Q: Which surface of the target does the binder cover?

A: A mostly helical face of a PRD domain-containing protein from Clostridium, where hydrophobic side chains lie among charged and polar ones. Every structure and outcome here comes from computation, not from measurement.

Q: Here is the target: MDLTLRLNILRDAGQIDDEIHGNLLKIIDIVKEKWGIELTEENGAMFITHMSIALKRIKENNIVEPMEDFLYEGLKKEKDFEKSEEMVNTFVQEISISIPEEEKSFIVMHLCTLLSL

And here is the starting minibinder, of 94 residues: GDDELTLTFRFNSPGFAEEIRDTYKEARPEESEDDDDYELTLRFPRSYFTEEEIDYLQDKAERINDNPPDDEAVVDYILIVIVFLVRRKIRKNQ

How do they meet?

A: The binder's third helix lies against target residues including His50, Phe106, Met109 and His110. Its first helix reaches target Met46 and Ile53, and its second covers target Phe70 and Leu71. Each round makes substitutions in the baseline, the best design so far, and is judged against it.

Q: Is the T23I+I80V variant predicted to bind less well than the baseline?

A: No, about as well, so the baseline stays. In the first helix, binder Ile23 touches target Met46 as threonine does. In the third, Val80 keeps isoleucine's contacts with target Met109 and His110 and adds His50, so a slightly smaller hydrophobic side chain seems to fit.

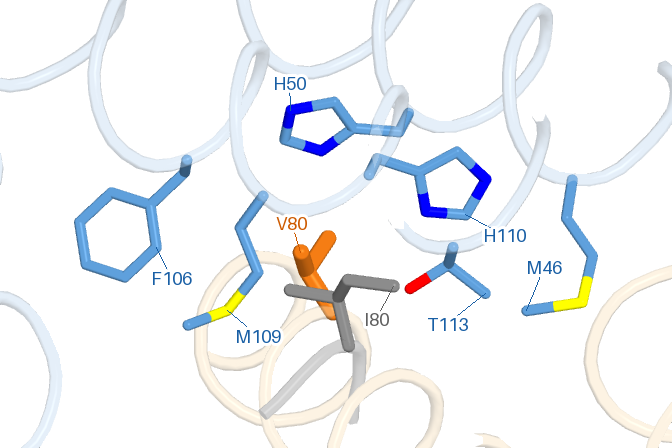
I80V, with the old side chain gray, the new one orange, and target residues including His50, Met109 and His110 blue. Each close-up shows one of several predicted models, with close polar atoms joined by dashes; the discussion ignores those that don't recur across predictions.

Q: Is E53Y+D76N expected to keep, gain or lose binding?

A: Likely to lose a great deal. Binder Tyr53, in the second helix, reaches target Leu71 as well as Phe70. Asn76, in the third, gives up aspartate's hydrogen bond to target His50 and salt bridge to Arg57. The binder shifts, and its Tyr77 leaves target Val64 and Phe106. Either substitution could be responsible.

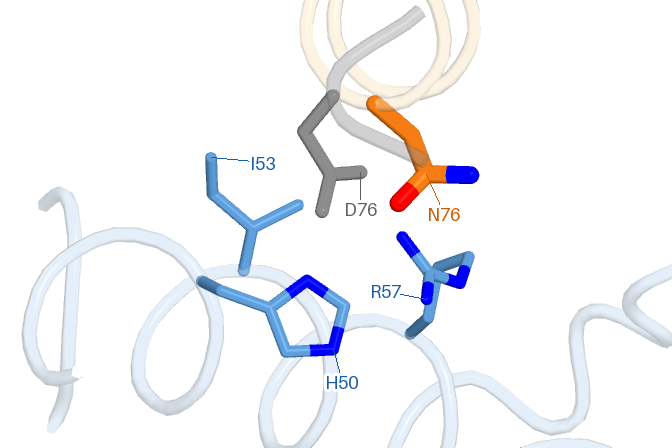
D76N beside target His50, Ile53 and Arg57.

Q: Does K60E+D76N+I80R strengthen or weaken the modelled complex?

A: It weakens it greatly. Binder Glu60 loses lysine's salt bridge from the second helix to target Glu65, and Asn76 again loses aspartate's polar links. Arg80 hydrogen-bonds to target His50 and His110 but leaves Met109. Burying a charge there may be costly, though its share is unknown.

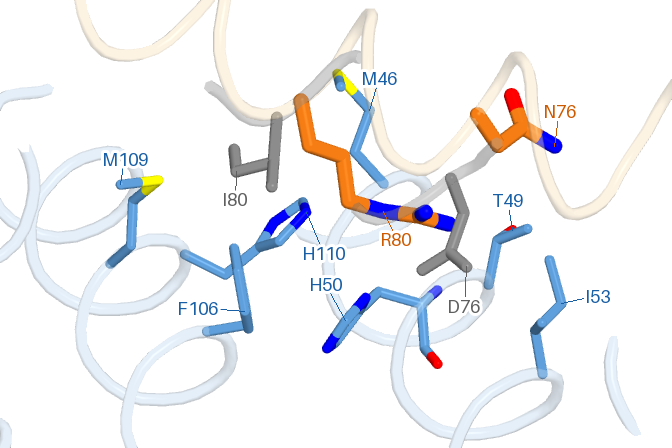
I80R and D76N near target His50, Ile53, Met109 and His110.

Q: Say whether E53D+D59R hurts or helps predicted binding.

A: It helps, and this becomes the baseline. In the binder's second helix, Asp59 has no lasting target contact, whereas the long, positive Arg59 forms a salt bridge with target Glu68. The shorter Asp53 only grazes target Phe70, and binder Thr23 gains target Thr49. The new charge pair is a plausible cause, but it is not tested alone.

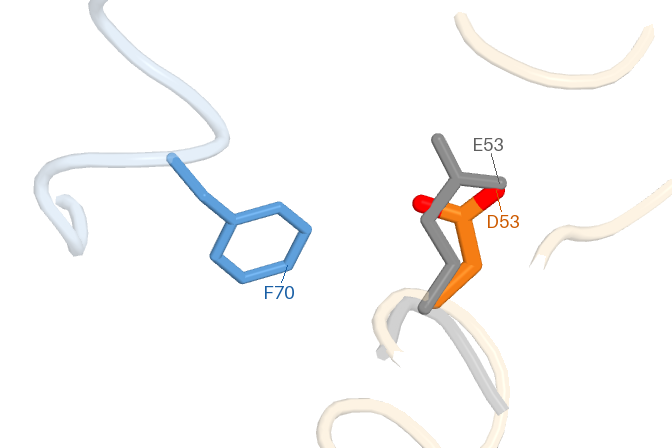
E53D beside target Phe70.

Q: Is I20L+Y77H predicted to bind less well than the baseline?

A: No, about equally, and it is not kept. In the binder's first helix, Leu20 loses a faint contact with target Ile53. In the third, His77 lies against target Val64 and Phe106 as tyrosine does, and hydrogen-bonds to Arg57 and Glu103. Another polar ring apparently serves here.

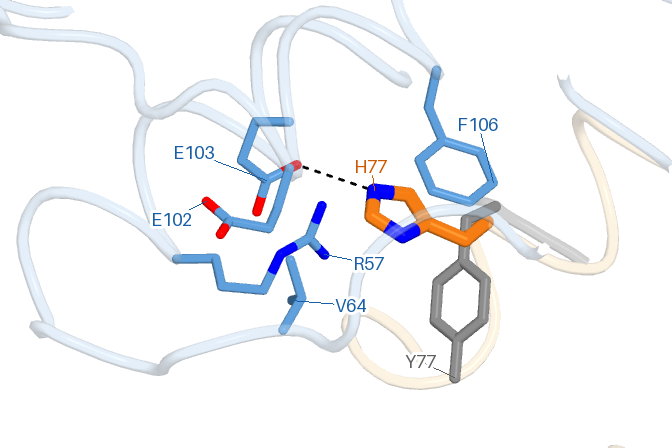
Y77H among target Arg57, Val64, Glu103 and Phe106.

Q: Should I expect E19D+Y24L+D76A to keep, gain or lose binding?

A: Likely to keep it, leaving the baseline unchanged. In the binder's first helix, Asp19 loses glutamate's salt bridge to target Arg6, and Leu24 loses tyrosine's contacts with target Met46 and His110. Ala76 drops the links to target His50 and Arg57, while binder Ile80 picks up that histidine. The lost contacts appear dispensable.

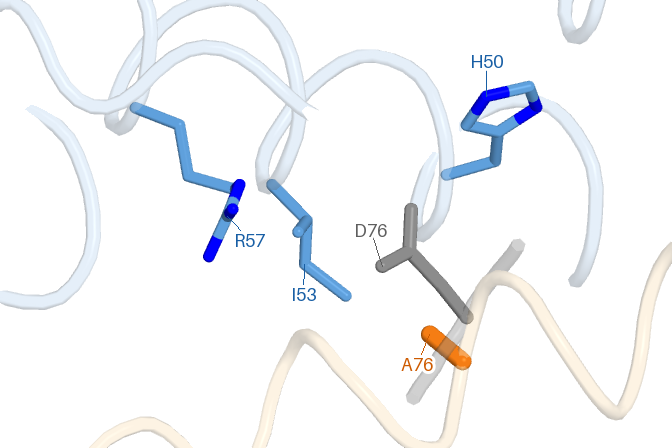
D76A beside target His50, Ile53 and Arg57.

Q: Does E52Y+K60Y strengthen or weaken the predicted complex?

A: It weakens it severely. In the baseline's second helix, Glu52 rests on target Phe70 and Lys60 pairs with target Glu65. With both charges replaced by bulky rings, the binder cannot be placed reliably, so there are no new contacts to explain the loss.

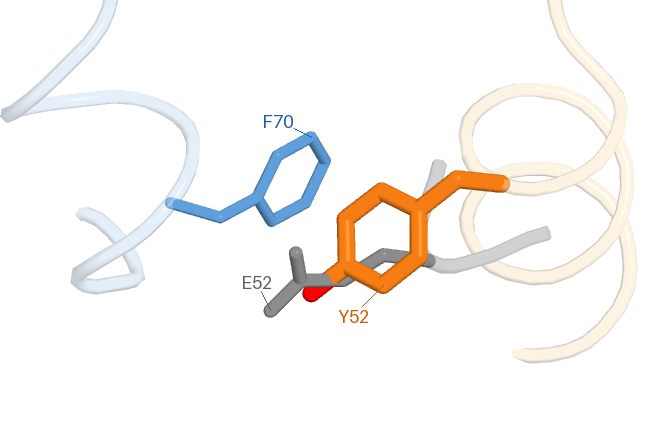
E52Y beside target Phe70.

Q: Say whether R59K+I80Q hurts or helps computed binding.

A: It hurts. Binder Lys59 keeps the positive charge but not the salt bridge to target Glu68. Gln80 hydrogen-bonds to target His110 but loses isoleucine's packing against Met109 and Thr113, and binder Tyr77 leaves target Phe106. Both lysine's shorter reach and glutamine's polarity may contribute.

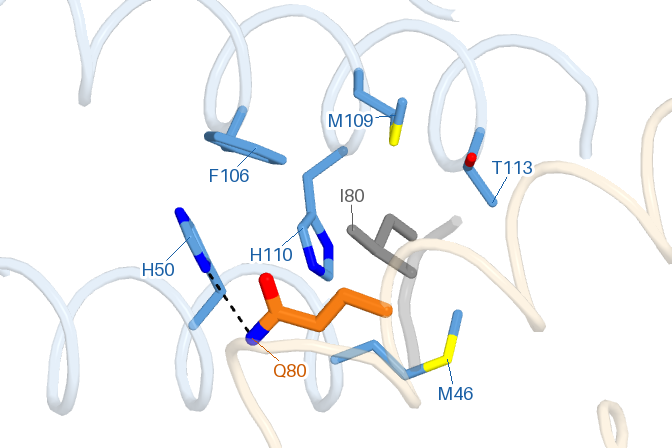
I80Q near target Met109, His110 and Thr113.

Q: Is F16H+E52K+D76A expected to bind less well than the baseline?

A: No, about as well, and the baseline holds. Binder His16, in the first helix, loses a light touch on target Gln15. Lys52 lies on target Phe70 as glutamate does, suggesting that the contact does not depend on charge. Ala76 again sheds aspartate's polar links with no evident net cost.

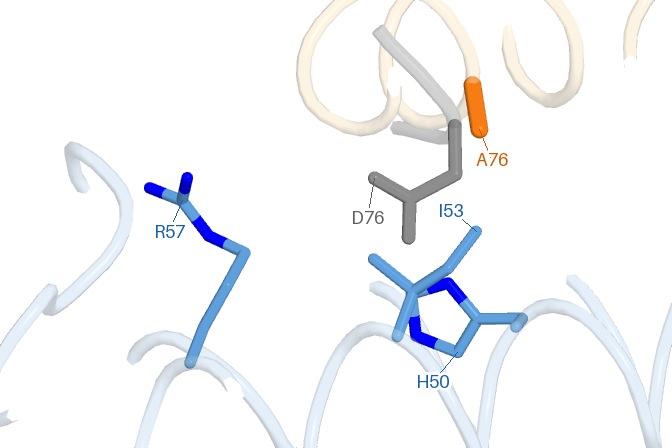
D76A with target His50, Ile53 and Arg57.

Q: Is F16I+E52Q expected to keep, gain or lose binding?

A: Likely to keep it, so nothing is carried forward. Binder Ile16 loses only phenylalanine's marginal contact with target Gln15. Gln52 still meets target Phe70, perhaps through the carbon stem that glutamate and lysine also offer.

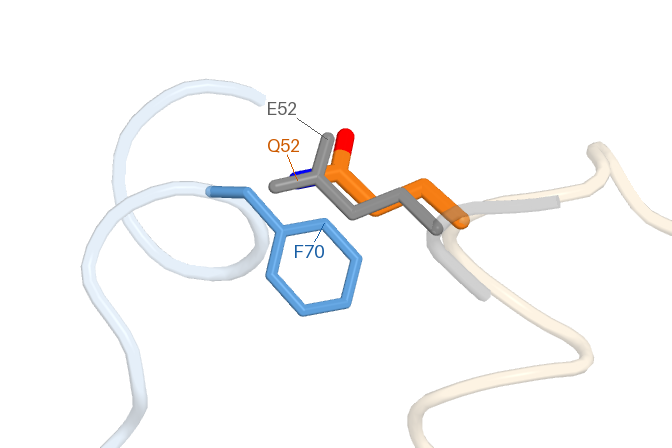
E52Q beside target Phe70.

Q: Does Y24H+Y56V+V83Y strengthen or weaken the modelled complex?

A: It weakens it greatly, and no trustworthy binding arrangement emerges. In the baseline, Tyr24 and the third helix's Val83 touch target Met46, while Tyr56 in the second helix spans target Glu68, Phe70 and Leu71. Valine may be too small for that patch, or Tyr83 too large for its place, but the effects cannot be separated.

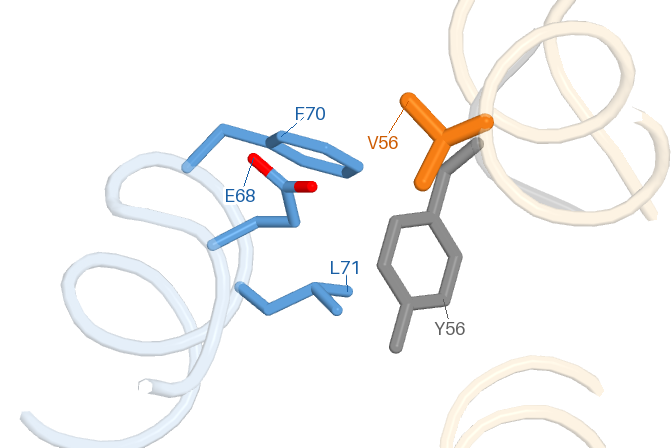
Y56V near target Glu68, Phe70 and Leu71.

Q: Say whether K60A+D76S+I80G hurts or helps predicted binding.

A: Neither, and the baseline stands. The binder loses its salt bridges from Lys60 and Arg63 to target Glu65. Ser76 only brushes target Ile53, and Gly80 hardly reaches target Met109 and His110. Binder Thr23 gains a hydrogen bond to target Thr49, but the contacts do not explain why so much loss is tolerated.

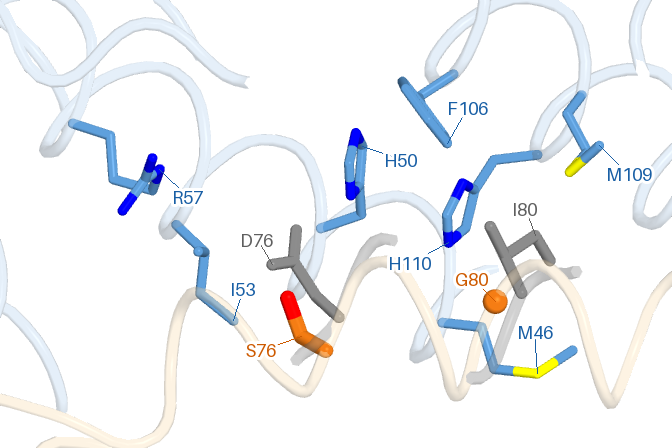
I80G and D76S near target His50, Ile53, Arg57, Met109 and His110.

Q: Is D76E+R87L predicted to bind less well than the baseline?

A: No, much the same, and it is not adopted. Binder Glu76 preserves aspartate's links to target His50 and Arg57. Further along the third helix, Leu87 cannot make arginine's hydrogen bonds to target Ser116 and the Thr113 backbone, and instead leans on Glu78 and Thr113. The binder shifts, bringing its Tyr24 to target Ala45 and Thr49, which may compensate.

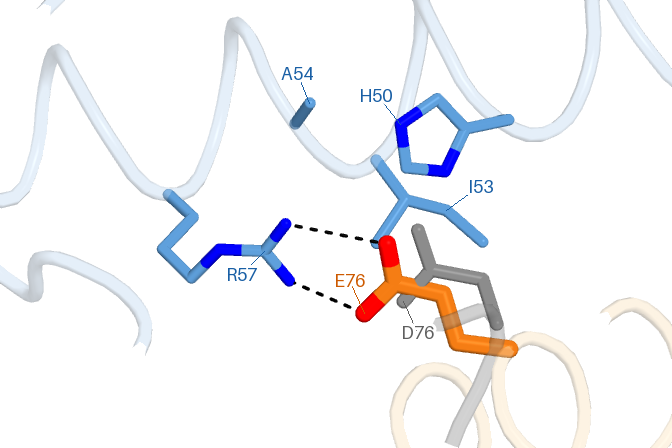
D76E beside target His50, Ile53, Ala54 and Arg57.

Q: Should I expect F16D+Y24K+P45I to keep, gain or lose binding?

A: Likely to keep it, with no change of baseline. Binder Asp16 skims target Gln15 as phenylalanine does. Lys24 loses tyrosine's hydrogen bond to target His110 but still touches Met46, presumably through its long carbon chain. Binder position 45, in a strand, makes no stable target contact either way.

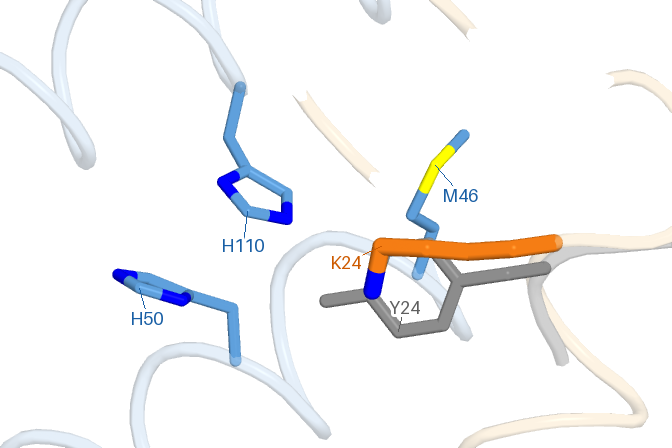
Y24K near target Met46, His50 and His110.

Q: Does F16I+A73F+V81L strengthen or weaken the computed complex?

A: It weakens it sharply, though the contacts show little reason. In the binder's third helix, Phe73 meets target Ile53 as alanine does, and Leu81 keeps valine's contacts with target Leu71 and Met109. Ile16 again leaves target Gln15, but is tolerated alongside E52Q, so added bulk at 73 or 81 is the likelier cause.

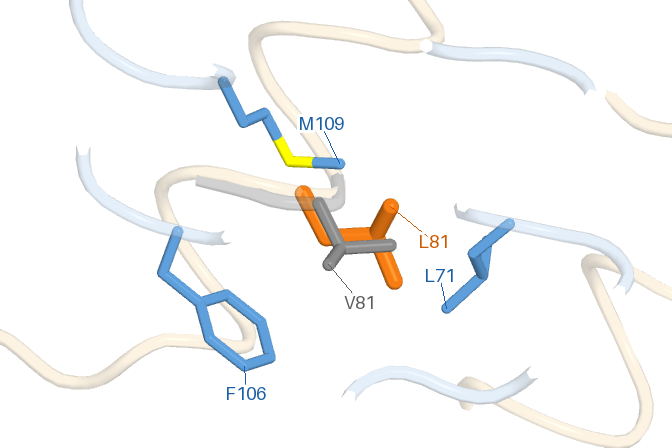
V81L among target Leu71, Phe106 and Met109.

Q: Say whether G15D+E52K+K60N hurts or helps predicted binding.

A: It helps, and all three substitutions enter the baseline. Binder position 15, in the first helix, stays without a regular target contact, and Lys52 keeps target Phe70. Asn60 trades the salt bridge with target Glu65 for a glancing contact with Glu68. These contacts do not account for the gain.

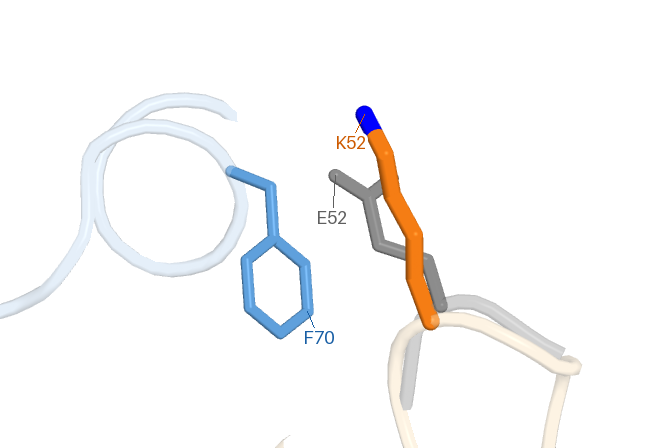
E52K beside target Phe70.

Q: Is D53E+F84W predicted to bind less well than the baseline?

A: Yes, far less well. Binder position 53 scarcely reaches target Phe70 with either acid. In the third helix, Trp84 keeps phenylalanine's contacts with target Leu75, Glu78 and Met109, adding Gly74 and a hydrogen bond to Glu78. The larger ring may crowd the site, although undoing E53D could also matter.

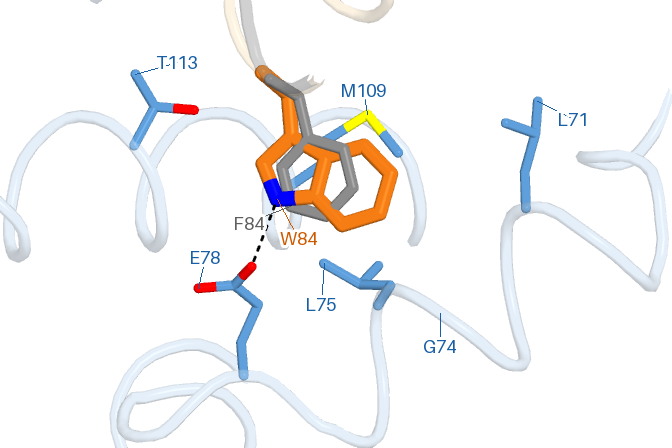
F84W among target Gly74, Leu75, Glu78 and Met109.

Q: Is S13R+I80G expected to keep, gain or lose binding?

A: Likely to lose it. Binder position 13, in a loop, has no settled target contact before or after. Gly80 gives up most of isoleucine's packing against target Met109, His110 and Thr113. Yet glycine is tolerated in K60A+D76S+I80G, so either its cost depends on the surrounding sequence or Arg13 contributes.

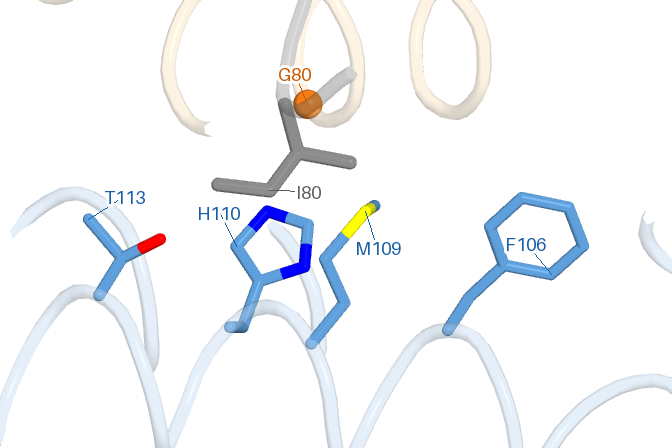
I80G near target Phe106, Met109, His110 and Thr113.

Q: Does Y77Q+I80Y+V81I strengthen or weaken the modelled complex?

A: It weakens it greatly. In this baseline, binder Tyr77 touches target His50, Arg57, Val64 and Phe106 and hydrogen-bonds to Glu103, whereas glutamine retains only Phe106. Binder Tyr80 adds target Met46 and a hydrogen bond to Thr113, while Ile81 loses target Met109. Removing the ring at 77 and enlarging its neighbours may both spoil the fit.

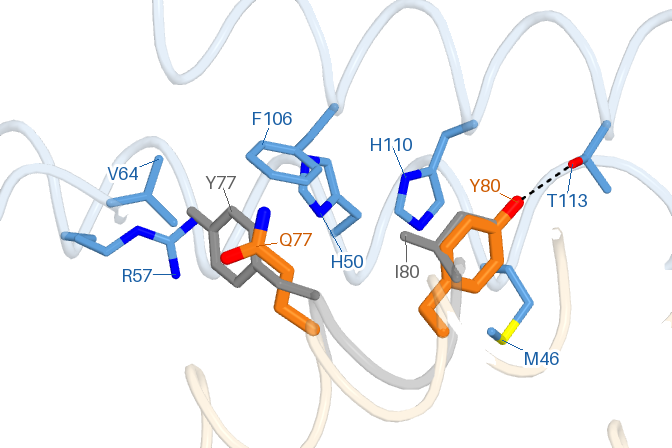
I80Y and Y77Q near target Met46, His50, Val64, Phe106 and Thr113.

Q: Which design is best overall?

A: The one carrying G15D+E52K+E53D+D59R+K60N, which is predicted to bind far better than the start and has a confidently modelled interface.

Its sequence is: GDDELTLTFRFNSPDFAEEIRDTYKEARPEESEDDDDYELTLRFPRSYFTEKDIDYLQRNAERINDNPPDDEAVVDYILIVIVFLVRRKIRKNQ

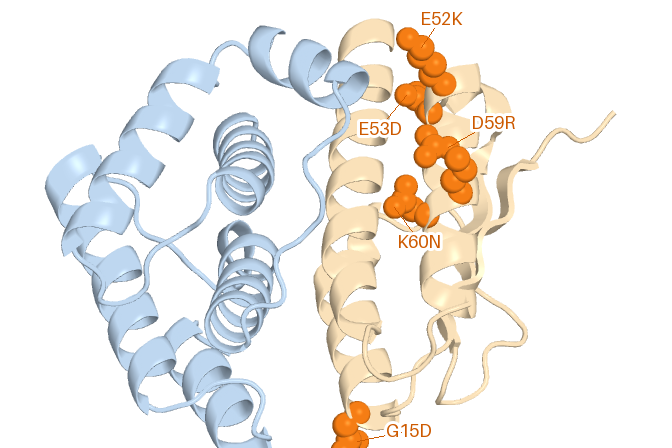
The whole final complex, with the target pale blue, the binder pale orange and the side chains that differ from the start as orange spheres.

Q: What does this target want from a binder?

A: The predictions favor a closely fitted third helix, though every round combines substitutions, so each preference is an inference. That helix offers a polar ring at 77 for target Val64, Glu103 and Phe106, medium-sized hydrophobic side chains at 80 and 81 around target Met109, and phenylalanine at 84 against target Leu75. In the second helix, they favor Tyr56 across target Phe70 and Leu71, and arginine at 59 facing target Glu68.

Binder positions 16, 24 and 87 are more forgiving, position 52 accepts glutamate, glutamine or lysine, and position 60 needs no salt bridge. Position 76 accepts either acid, alanine or serine, although both variants with asparagine fare badly.

The predictions argue against extra bulk at binder positions 73, 81, 83 and 84, against arginine, glutamine or tyrosine at 80, and against tyrosines at 52 and 60 together. On this surface, a side chain that fits appears to count for more than an added hydrogen bond.